Side-chain swaps in a minibinder against a Bacillales nucleotidyltransferase domain protein

The target was a nucleotidyltransferase domain-containing protein from Bacillales.

Target sequence: MQLDEKIKNQIIKIAQNYEGVEKVILFGSRARGDALERSDIDLAIEAEKIVESDWLDLYFQLQEELDTLLSIDVVWLTEASDELKTNIKREGCVLYDNAKTETKHEQS

Starting minibinder sequence: QPVKDYILVMVIPNGFKMLVKKNVKPSKLLKLKEKLRALVDPKYIKNAKNVVVKEGKDFILVKVEFDRPLSEKEIEKIAKEVKKKAKKLL

Here is the predicted structure of the unmutated complex.
């Protein structure tokens, strides 16, 4: 996995604010290990039950709040083709998994 | 084309946000961005104070904030009309 640890932690911090986010998965060249320095950051978001307002807010935060000049591709996994879903499942690196880090009952 | 095109709109405090997801080549996306910017220009949306239009590879983000307090219902009406007009541009 070829992703700056600072950027990874920023992605996790954002994702943690959205109960509807089940997983954040890095895919593409940075997950495969053949990324160039300027390669995009490709993220797939597993969020089957996320409400649309939270999706939009999450999308805005991911595009505006990461400390990087790299292009960030964000895929709503529900809207991905079956072929892309299969490729992400096979090659993806899970950055965040709501089931492993916190229950849905966490109080801030 | 692995994902569907879509438009989402939400009301925020004293404004609204819109996401347009459209998978087209860069020249067509830039043209769409310019049309969306015109749609939300302060010259055409009264009381618009801050307007942000940003594009990526297959998306456009729009944020509009107003220069005076508007009710949620007023903002919803404006946002729905902007979404309706934006759909006609796709």
């Amino acid at each position: 996995m070829q992703l700056d640890e600072k950027i990874k932690n920023q992605i996790i911090k954002i994702a943690q604010n959205y109960e509807g986010v089940e997983k954040v998965i890095l895919f593409g060249s940075r997950a495969r290990g053949d990324a160039l320095e300027r390669s995009d950051i490709d993220l797939a978001i597993e969020a089957e039950k996320i409400v649309e307002s939270d999706w939009l807010d999450l999308y805005f935060q991911l595009q505006e709040e990461l400390d990087t000049l790299l292009s960030i591709d964000v895929v709503w996994l529900t809207e991905a083709s079956d072929e892309l879903k299969t490729n992400i499942k096979r090659e993806g690196c899970v950055l965040y998994d709501n089931a492993k880090t916190e229950t849905k009952h966490e109080q801030s | 084309q692995p994902v569907k095109d879509y438009i989402l709109v939400m009301v925020i405090p004293n404004g609204f946000k819109m996401l347009v997801k459209k998978n087209v080549k860069p020249s067509k996306l830039l043209k769409l961005k310019e049309k969306l910017r015109a749609l939300v220009d302060p010259k055409y949306i009264k009381n618009a104070k801050n307007v942000v239009v940003k594009e990526g590879k297959d998306f456009i983000l729009v944020k509009v904030e107003f220069d005076r307090p508007l009710s949620e219902k007023e903002i919803e009406k404006i946002a729905k009309e902007v979404k309706k007009k934006a759909k006609k541009l796709l």

All structures and outcomes described here were computed, and none was measured.

For the Phe59Pro variant, binding was expected to be far weaker than that of the starting design, which remained the current lead. Binder Phe59, in the fourth strand, had packed against target Tyr59 and Gln63, whereas the variant could not be placed reliably on the target. Proline lacks both the aromatic ring and the backbone NH used in strand pairing, so it may have disturbed the sheet as well as the contact.

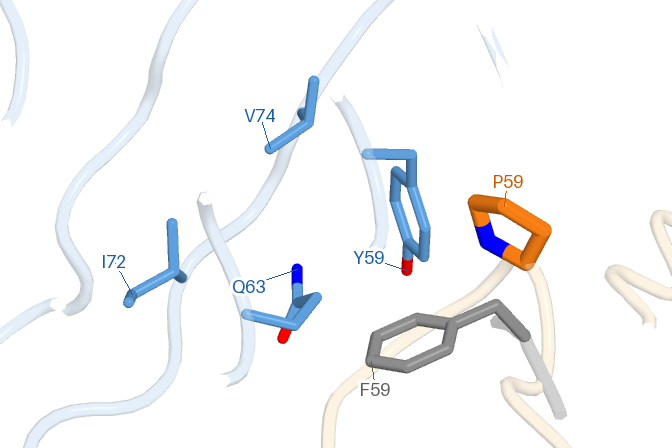
Phe59Pro near target Tyr59 and Gln63, with the old side chain gray, the new one orange and target residues blue. Throughout, dashed lines are the polar contacts of just the one model drawn; a bond that most other predictions lack is treated as absent in the text.

Met10Lys was predicted to come out ahead, and it became the current lead. In the binder's first strand, methionine had lain against target Ser53 and Leu56. Lysine kept the Leu56 contact and formed a salt bridge with target Asp57. The charge pairing may have helped, although simply removing methionine from this acidic edge could also have contributed.

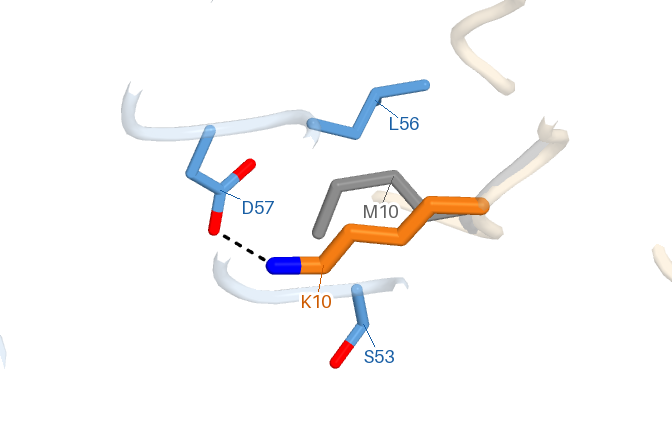
Met10Lys beside target Ser53, Leu56 and Asp57.

Benchmarked against the current lead, Leu19Gly with Lys57Trp ranked far lower for predicted binding and was dropped. Binder Leu19, in the second strand, had covered target Leu56 and Tyr59, while the loop residue Lys57 had paired with target Asp40. No dependable binding arrangement emerged. Either the hollow left by glycine or the bulk of tryptophan could have been responsible.

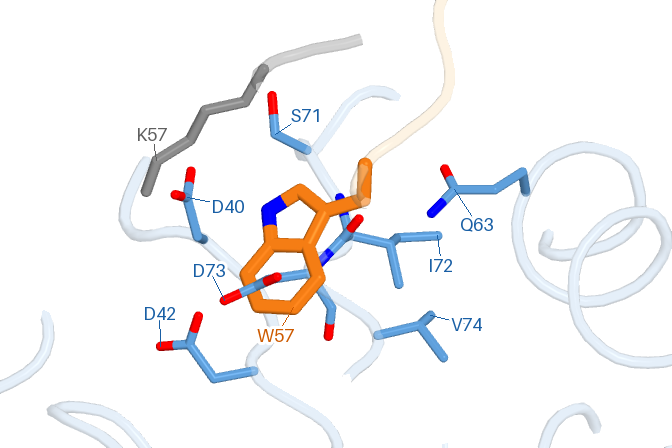
Lys57Trp near target Asp40, Asp42 and Asp73, with the variant laid onto the earlier design's pose.

With Lys57Leu alone, expected binding was on par with the current lead's, and the lead was kept. Leucine gave up the salt bridge to target Asp40 and only grazed that residue. The exposed ion pair apparently contributed little, perhaps because water competes well for such charges.

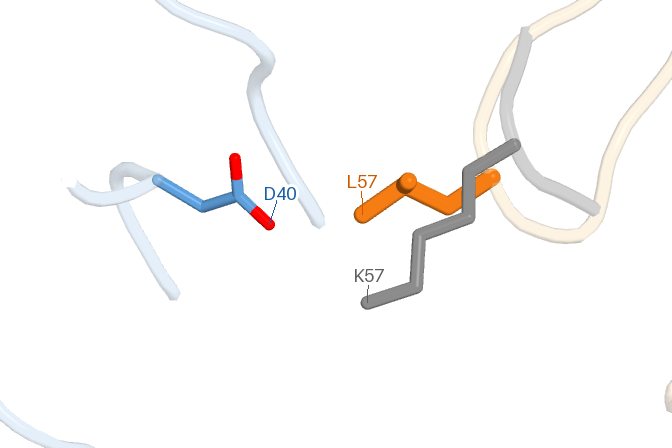
Lys57Leu beside target Asp40.

Lys21Glu with Phe59Gln was predicted to fall far behind the current lead and was discarded. From the second strand, binder Lys21 had formed a salt bridge with target Asp73 and hydrogen bonds to target Tyr59 and the Val74 backbone. Glutamate lost all of these, and its charge probably suited this acidic patch poorly. Binder Gln59 packed against and hydrogen-bonded to target Tyr59 but no longer reached Gln63. A new salt bridge from binder Lys63 to target Glu64 did not compensate.

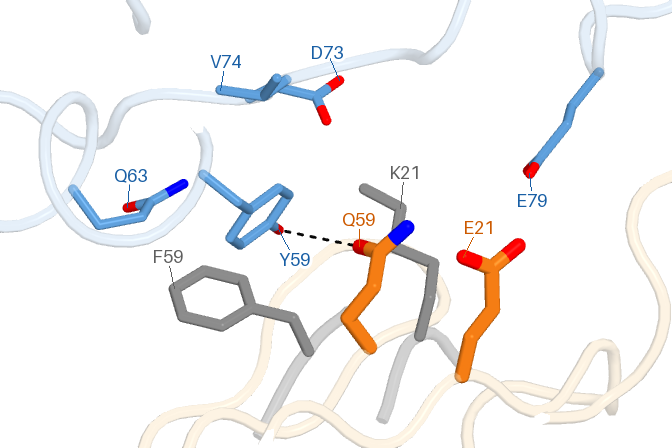
Phe59Gln and Lys21Glu near target Tyr59, Gln63, Asp73 and Val74.

The combination of Leu8His, Lys54Arg and Lys57Glu ranked far below the current lead in modelled binding and was set aside. Binder Leu8, in the first strand, had rested on target Glu52, Trp55 and Leu56, and Lys54, in the third, had hydrogen-bonded to the backbone of target Gln63. The variant's position on the target was uncertain. Plausible causes included a polar histidine on a largely hydrophobic patch and a glutamate facing target Asp40.

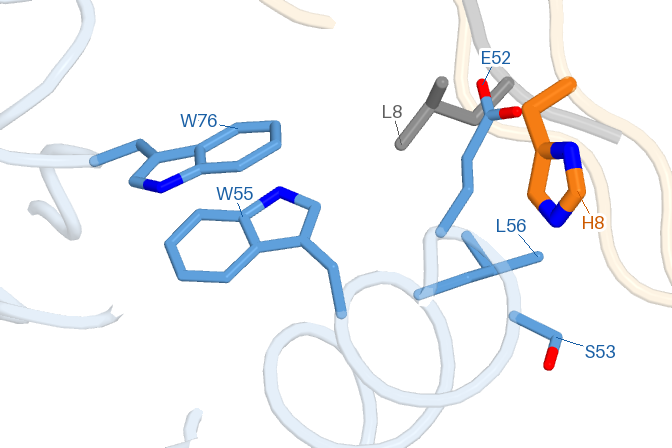
Leu8His near target Glu52, Trp55 and Leu56.

For Lys10Met with Leu19Ile, binding was expected to be far weaker than the current lead's, so neither swap was kept. Restoring methionine removed the salt bridge to target Asp57, reversing the earlier gain. Binder Ile19 touched target Leu56 and Tyr59 as leucine had done. Its branching near the backbone may have altered the fit, but the contacts did not reveal any such cost.

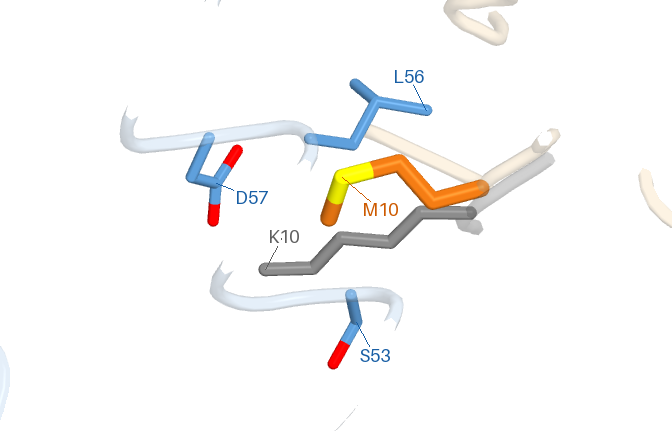
Lys10Met beside target Ser53, Leu56 and Asp57.

Leu36Ile, Phe59His and Lys63Arg together came out ahead in the prediction and were all carried into the new lead. Binder His59 preserved ring packing against target Tyr59 and Gln63 while adding a hydrogen bond to that tyrosine. Further along the fourth strand, Arg63 formed a salt bridge with target Glu64, where lysine had made no lasting contact. Position 36, in the binder's helix, stayed off the interface, and binder Lys54 lost its hydrogen bond. The new polar contacts probably underlay the gain, though neither was tested alone.

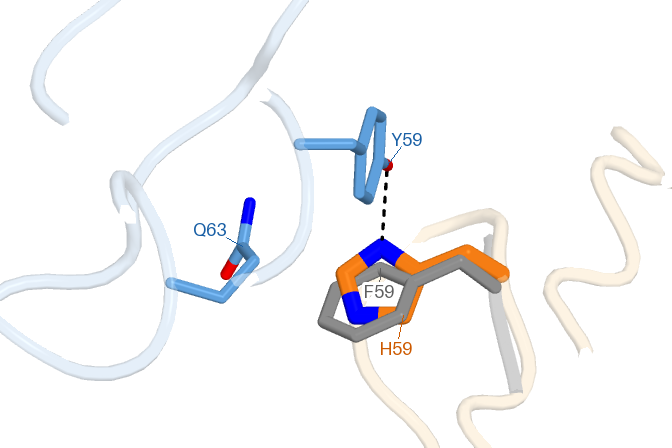
Phe59His beside target Tyr59 and Gln63.

Set against the current lead, Leu8Phe, Lys17Arg and His59Tyr ranked far lower for predicted binding and were not retained. Binder Phe8 still met target Glu52 and Trp55 but exchanged Leu56 for Trp76. Arg17, in the second strand, reproduced lysine's packing on target Leu56 and Phe60 and its salt bridge to Asp57. The binder's new tyrosine hydrogen-bonded to target Gln63 instead of target Tyr59. These modest rearrangements hardly explained so large a drop, although the bigger side chains may have fitted less well.

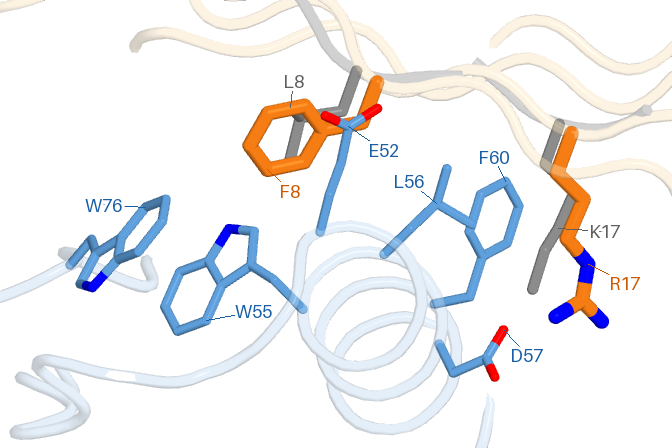
Leu8Phe and Lys17Arg near target Trp55, Leu56, Asp57 and Phe60.

For Lys10Gly with Asp58Asn, binding was expected to be stronger than the current lead's, and both swaps were adopted. Glycine surrendered the salt bridge to target Asp57 and scarcely met Leu56, so that bridge was evidently dispensable. In the binder's loop, Asp58 had sat close to the like charge of target Asp73, and neutral asparagine plausibly relieved the repulsion. Neighbouring Lys57 gained packing on Asp73 and a salt bridge to target Asp42. Binder Arg63 also settled against target Phe60, while binder Tyr6 lost its packing on target Trp55. Credit could not be assigned to either swap alone.

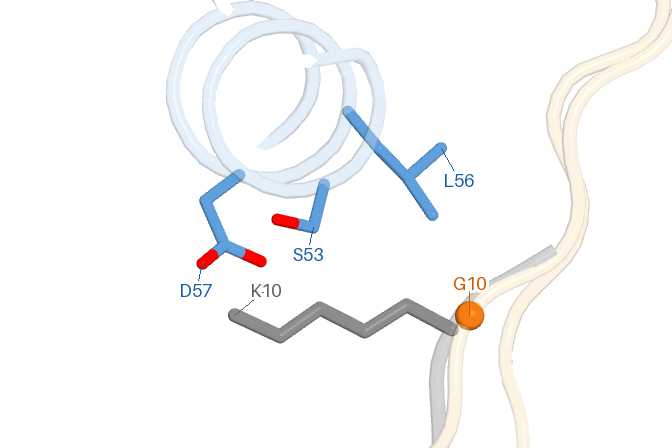
Lys10Gly beside target Ser53, Leu56 and Asp57.

Lys17Val with Leu61Trp was predicted to finish far behind the current lead, which stood. Binder Val17 kept target Leu56 but lost Phe60 and the Asp57 salt bridge. In the fourth strand, Leu61 had nestled among target Tyr59, Phe60 and Gln63, whereas tryptophan lay on Leu56 and Phe60. Binder Arg63 also lost its contacts. Shortening one side chain while enlarging another seemed to spoil the fit around this target helix.

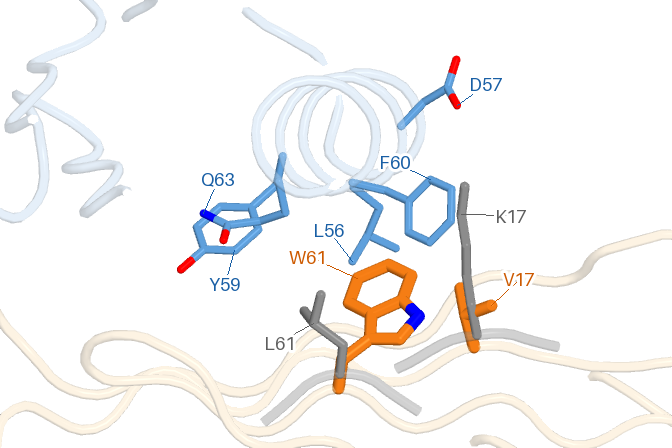
Leu61Trp and Lys17Val near target Leu56, Asp57, Tyr59 and Phe60.

Val3Thr ranked equally with the current lead for modelled binding and was not carried forward. In the binder's N-terminal loop, threonine packed on target Val75 just as valine had. The two side chains are nearly the same shape, which apparently mattered more here than polarity.

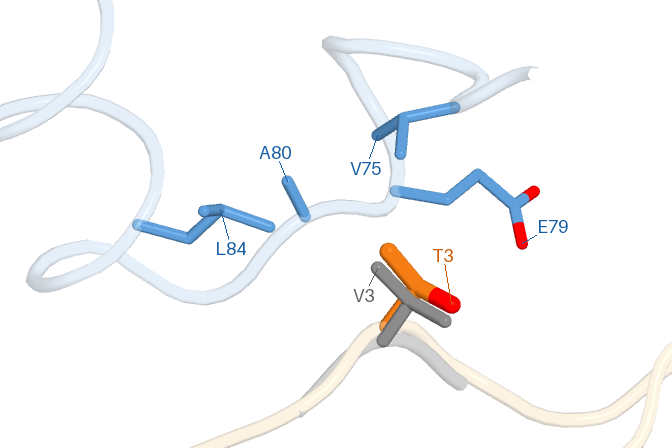
Val3Thr near target Val75 and Glu79.

For Tyr6Val with Leu8Phe, expected binding was far weaker than the current lead's, and the variant was dropped. Binder Tyr6, in the first strand, had hydrogen-bonded to target Trp55 and packed on Trp76, while valine made no persistent contact. Phe8 kept leucine's partners and added target Leu56. However, binder Pro2, Val3 and Lys4 lost contacts with target Ser81, Val75 and Glu79, respectively, suggesting that the swaps had loosened the N-terminus.

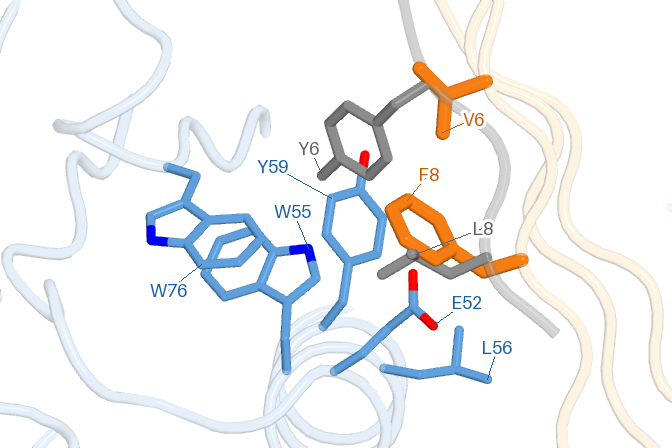
Leu8Phe and Tyr6Val near target Glu52, Trp55, Leu56 and Trp76.

Met18Ile, His59Asn and Arg63Leu together were predicted to come out behind the current lead and were left out. Binder position 18, in the second strand, remained marginal to the interface. Asn59 kept the hydrogen bond and packing with target Tyr59 but lost Gln63, and Leu63 gave up target Phe60 and Glu64. Binder Lys21 also lost its hydrogen bonds. The decline probably reflected these combined losses.

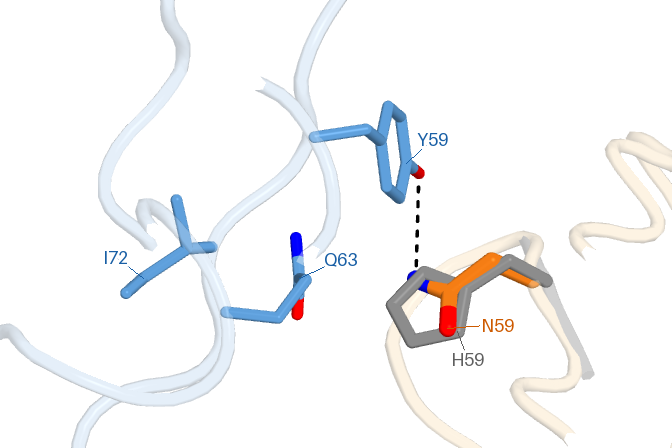
His59Asn near target Tyr59 and Gln63.

Compared with the current lead, Pro2Lys with His59Gly ranked lower for predicted binding and was not adopted. In the binder's N-terminal loop, Lys2 preserved proline's backbone hydrogen bonding to target Ser81 and added packing on Leu84. Gly59 only brushed target Tyr59, while binder Lys21 lost its hydrogen bond to that residue and Leu19 left target Leu56. Removal of the histidine ring was the likelier cause, though it was not isolated.

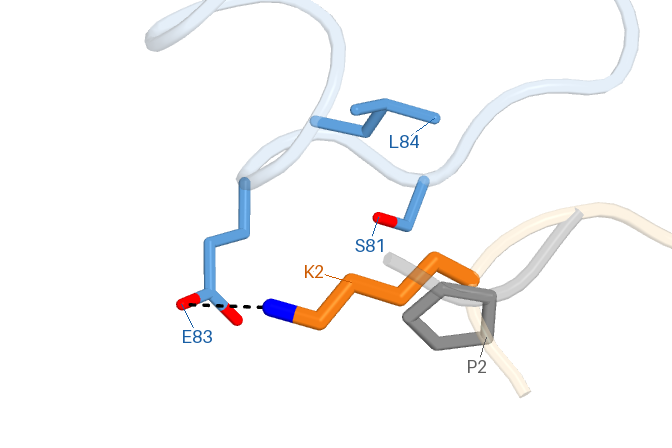
Pro2Lys near target Ser81, Glu83 and Leu84.

For Tyr6Phe, binding was expected to be far weaker than the current lead's, so tyrosine stayed. Removing only the hydroxyl abolished the hydrogen bond to target Trp55, and the ring no longer packed on Trp76. The binder shifted, bringing its Leu19 onto target Phe60 but losing the same N-terminal contacts as in the variant carrying Tyr6Val. The hydroxyl therefore appeared to anchor this whole end of the interface.

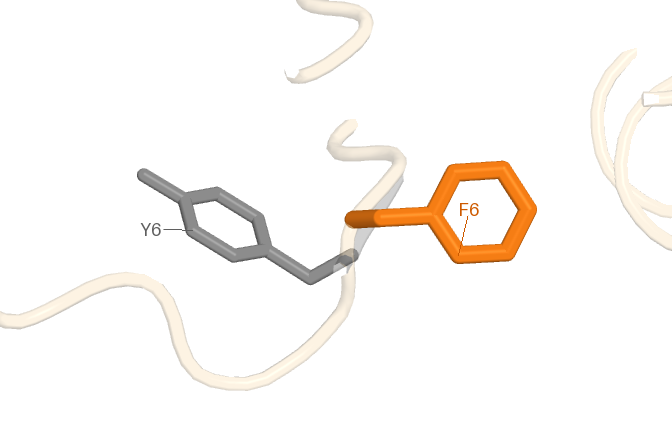
Tyr6Phe, with the old binder laid onto the new pose and no target residue close enough to be drawn.

Lys54Ala came out level with the current lead in the prediction, and the lead was unchanged. This third-strand binder residue had already lost its hydrogen bond to target Gln63, so shortening it removed no steady contact.

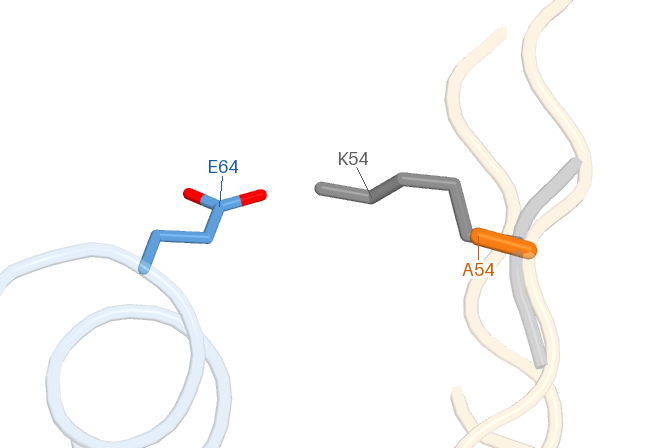
Lys54Ala near target Glu64.

Against the current lead, Leu19Trp with Lys57Ala ranked far lower for modelled binding and was discarded. Binder Leu19 had packed on target Leu56 and Tyr59, and Lys57 had by then been pairing with target Asp40 and Asp42. The variant found no credible placement. Crowding by tryptophan seemed the likelier cause, since leucine had been tolerated at position 57, albeit before the lysine gained its extra contacts.

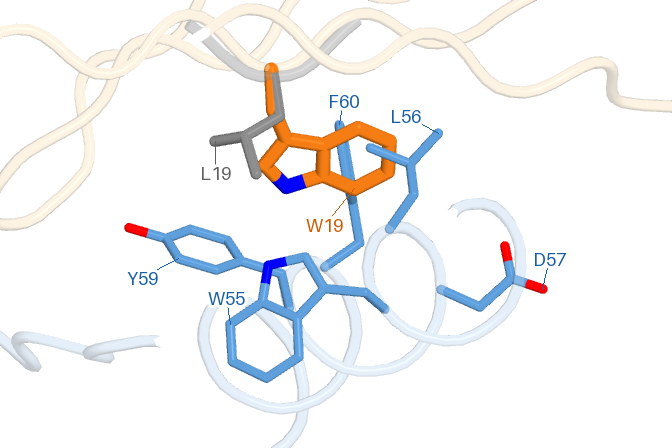
Leu19Trp near target Leu56 and Tyr59, with the variant laid onto the earlier design's pose.

For Val62Gly, expected binding was on par with the current lead's, and the swap was not kept. This fourth-strand binder position only skimmed target Phe60 with either residue. Neighbouring Arg63 lost its packing on Phe60 at no evident cost.

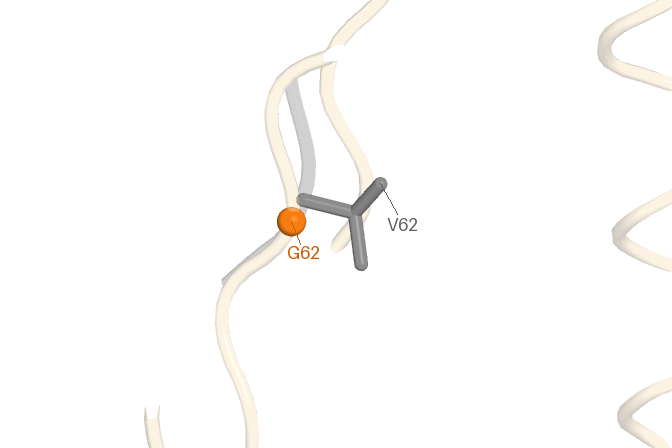
Val62Gly, with no target residue close enough to be drawn.

The best design overall was thus the lead established by Lys10Gly and Asp58Asn. It differed from the start by Met10Gly, Leu36Ile, Asp58Asn, Phe59His and Lys63Arg, and it was predicted to bind far better, through a confidently modelled interface.

Final minibinder sequence: QPVKDYILVGVIPNGFKMLVKKNVKPSKLLKLKEKIRALVDPKYIKNAKNVVVKEGKNHILVRVEFDRPLSEKEIEKIAKEVKKKAKKLL

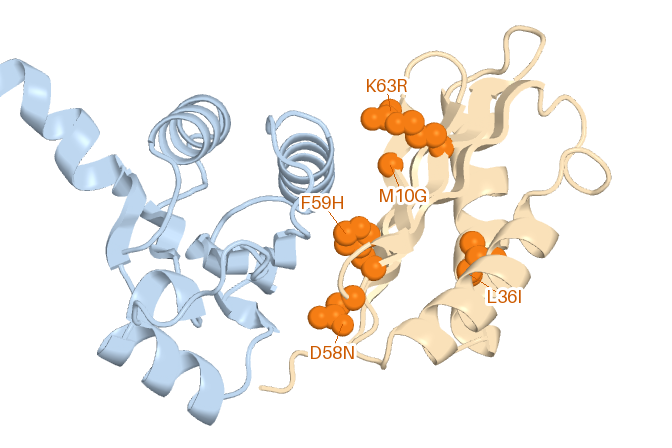
The final complex, with the target pale blue, the binder pale orange and side chains that differ from the start as orange spheres.

Overall, the predictions favored a binder sheet that covered the target's helical patch of Trp55, Leu56, Tyr59 and Phe60 with moderately sized side chains. Leucine suited binder positions 8, 19 and 61, and every variant replacing one of them fared far worse, although always alongside other swaps. The clearest requirement was tyrosine at binder position 6, whose hydroxyl bonded to target Trp55 and seemed to hold the N-terminal loop against target Val75, Glu79 and Ser81. At binder position 59, the best designs had histidine, a compact ring able to pack and hydrogen-bond with target Tyr59.

Around that centre, the predictions favored long basic side chains facing the target's acids, with binder Lys17 at Asp57, Lys21 at Asp73 and Arg63 at Glu64, and with neutral Asn58 near Asp73. Not every salt bridge was needed, as binder positions 10 and 57 showed, and positions 3, 54 and 62 tolerated the swaps tried. The predictions argued against losing the Tyr6 hydroxyl or putting proline at position 59 and, less directly, against oversized rings or cavities at the leucine positions and acidic residues facing the target's aspartates.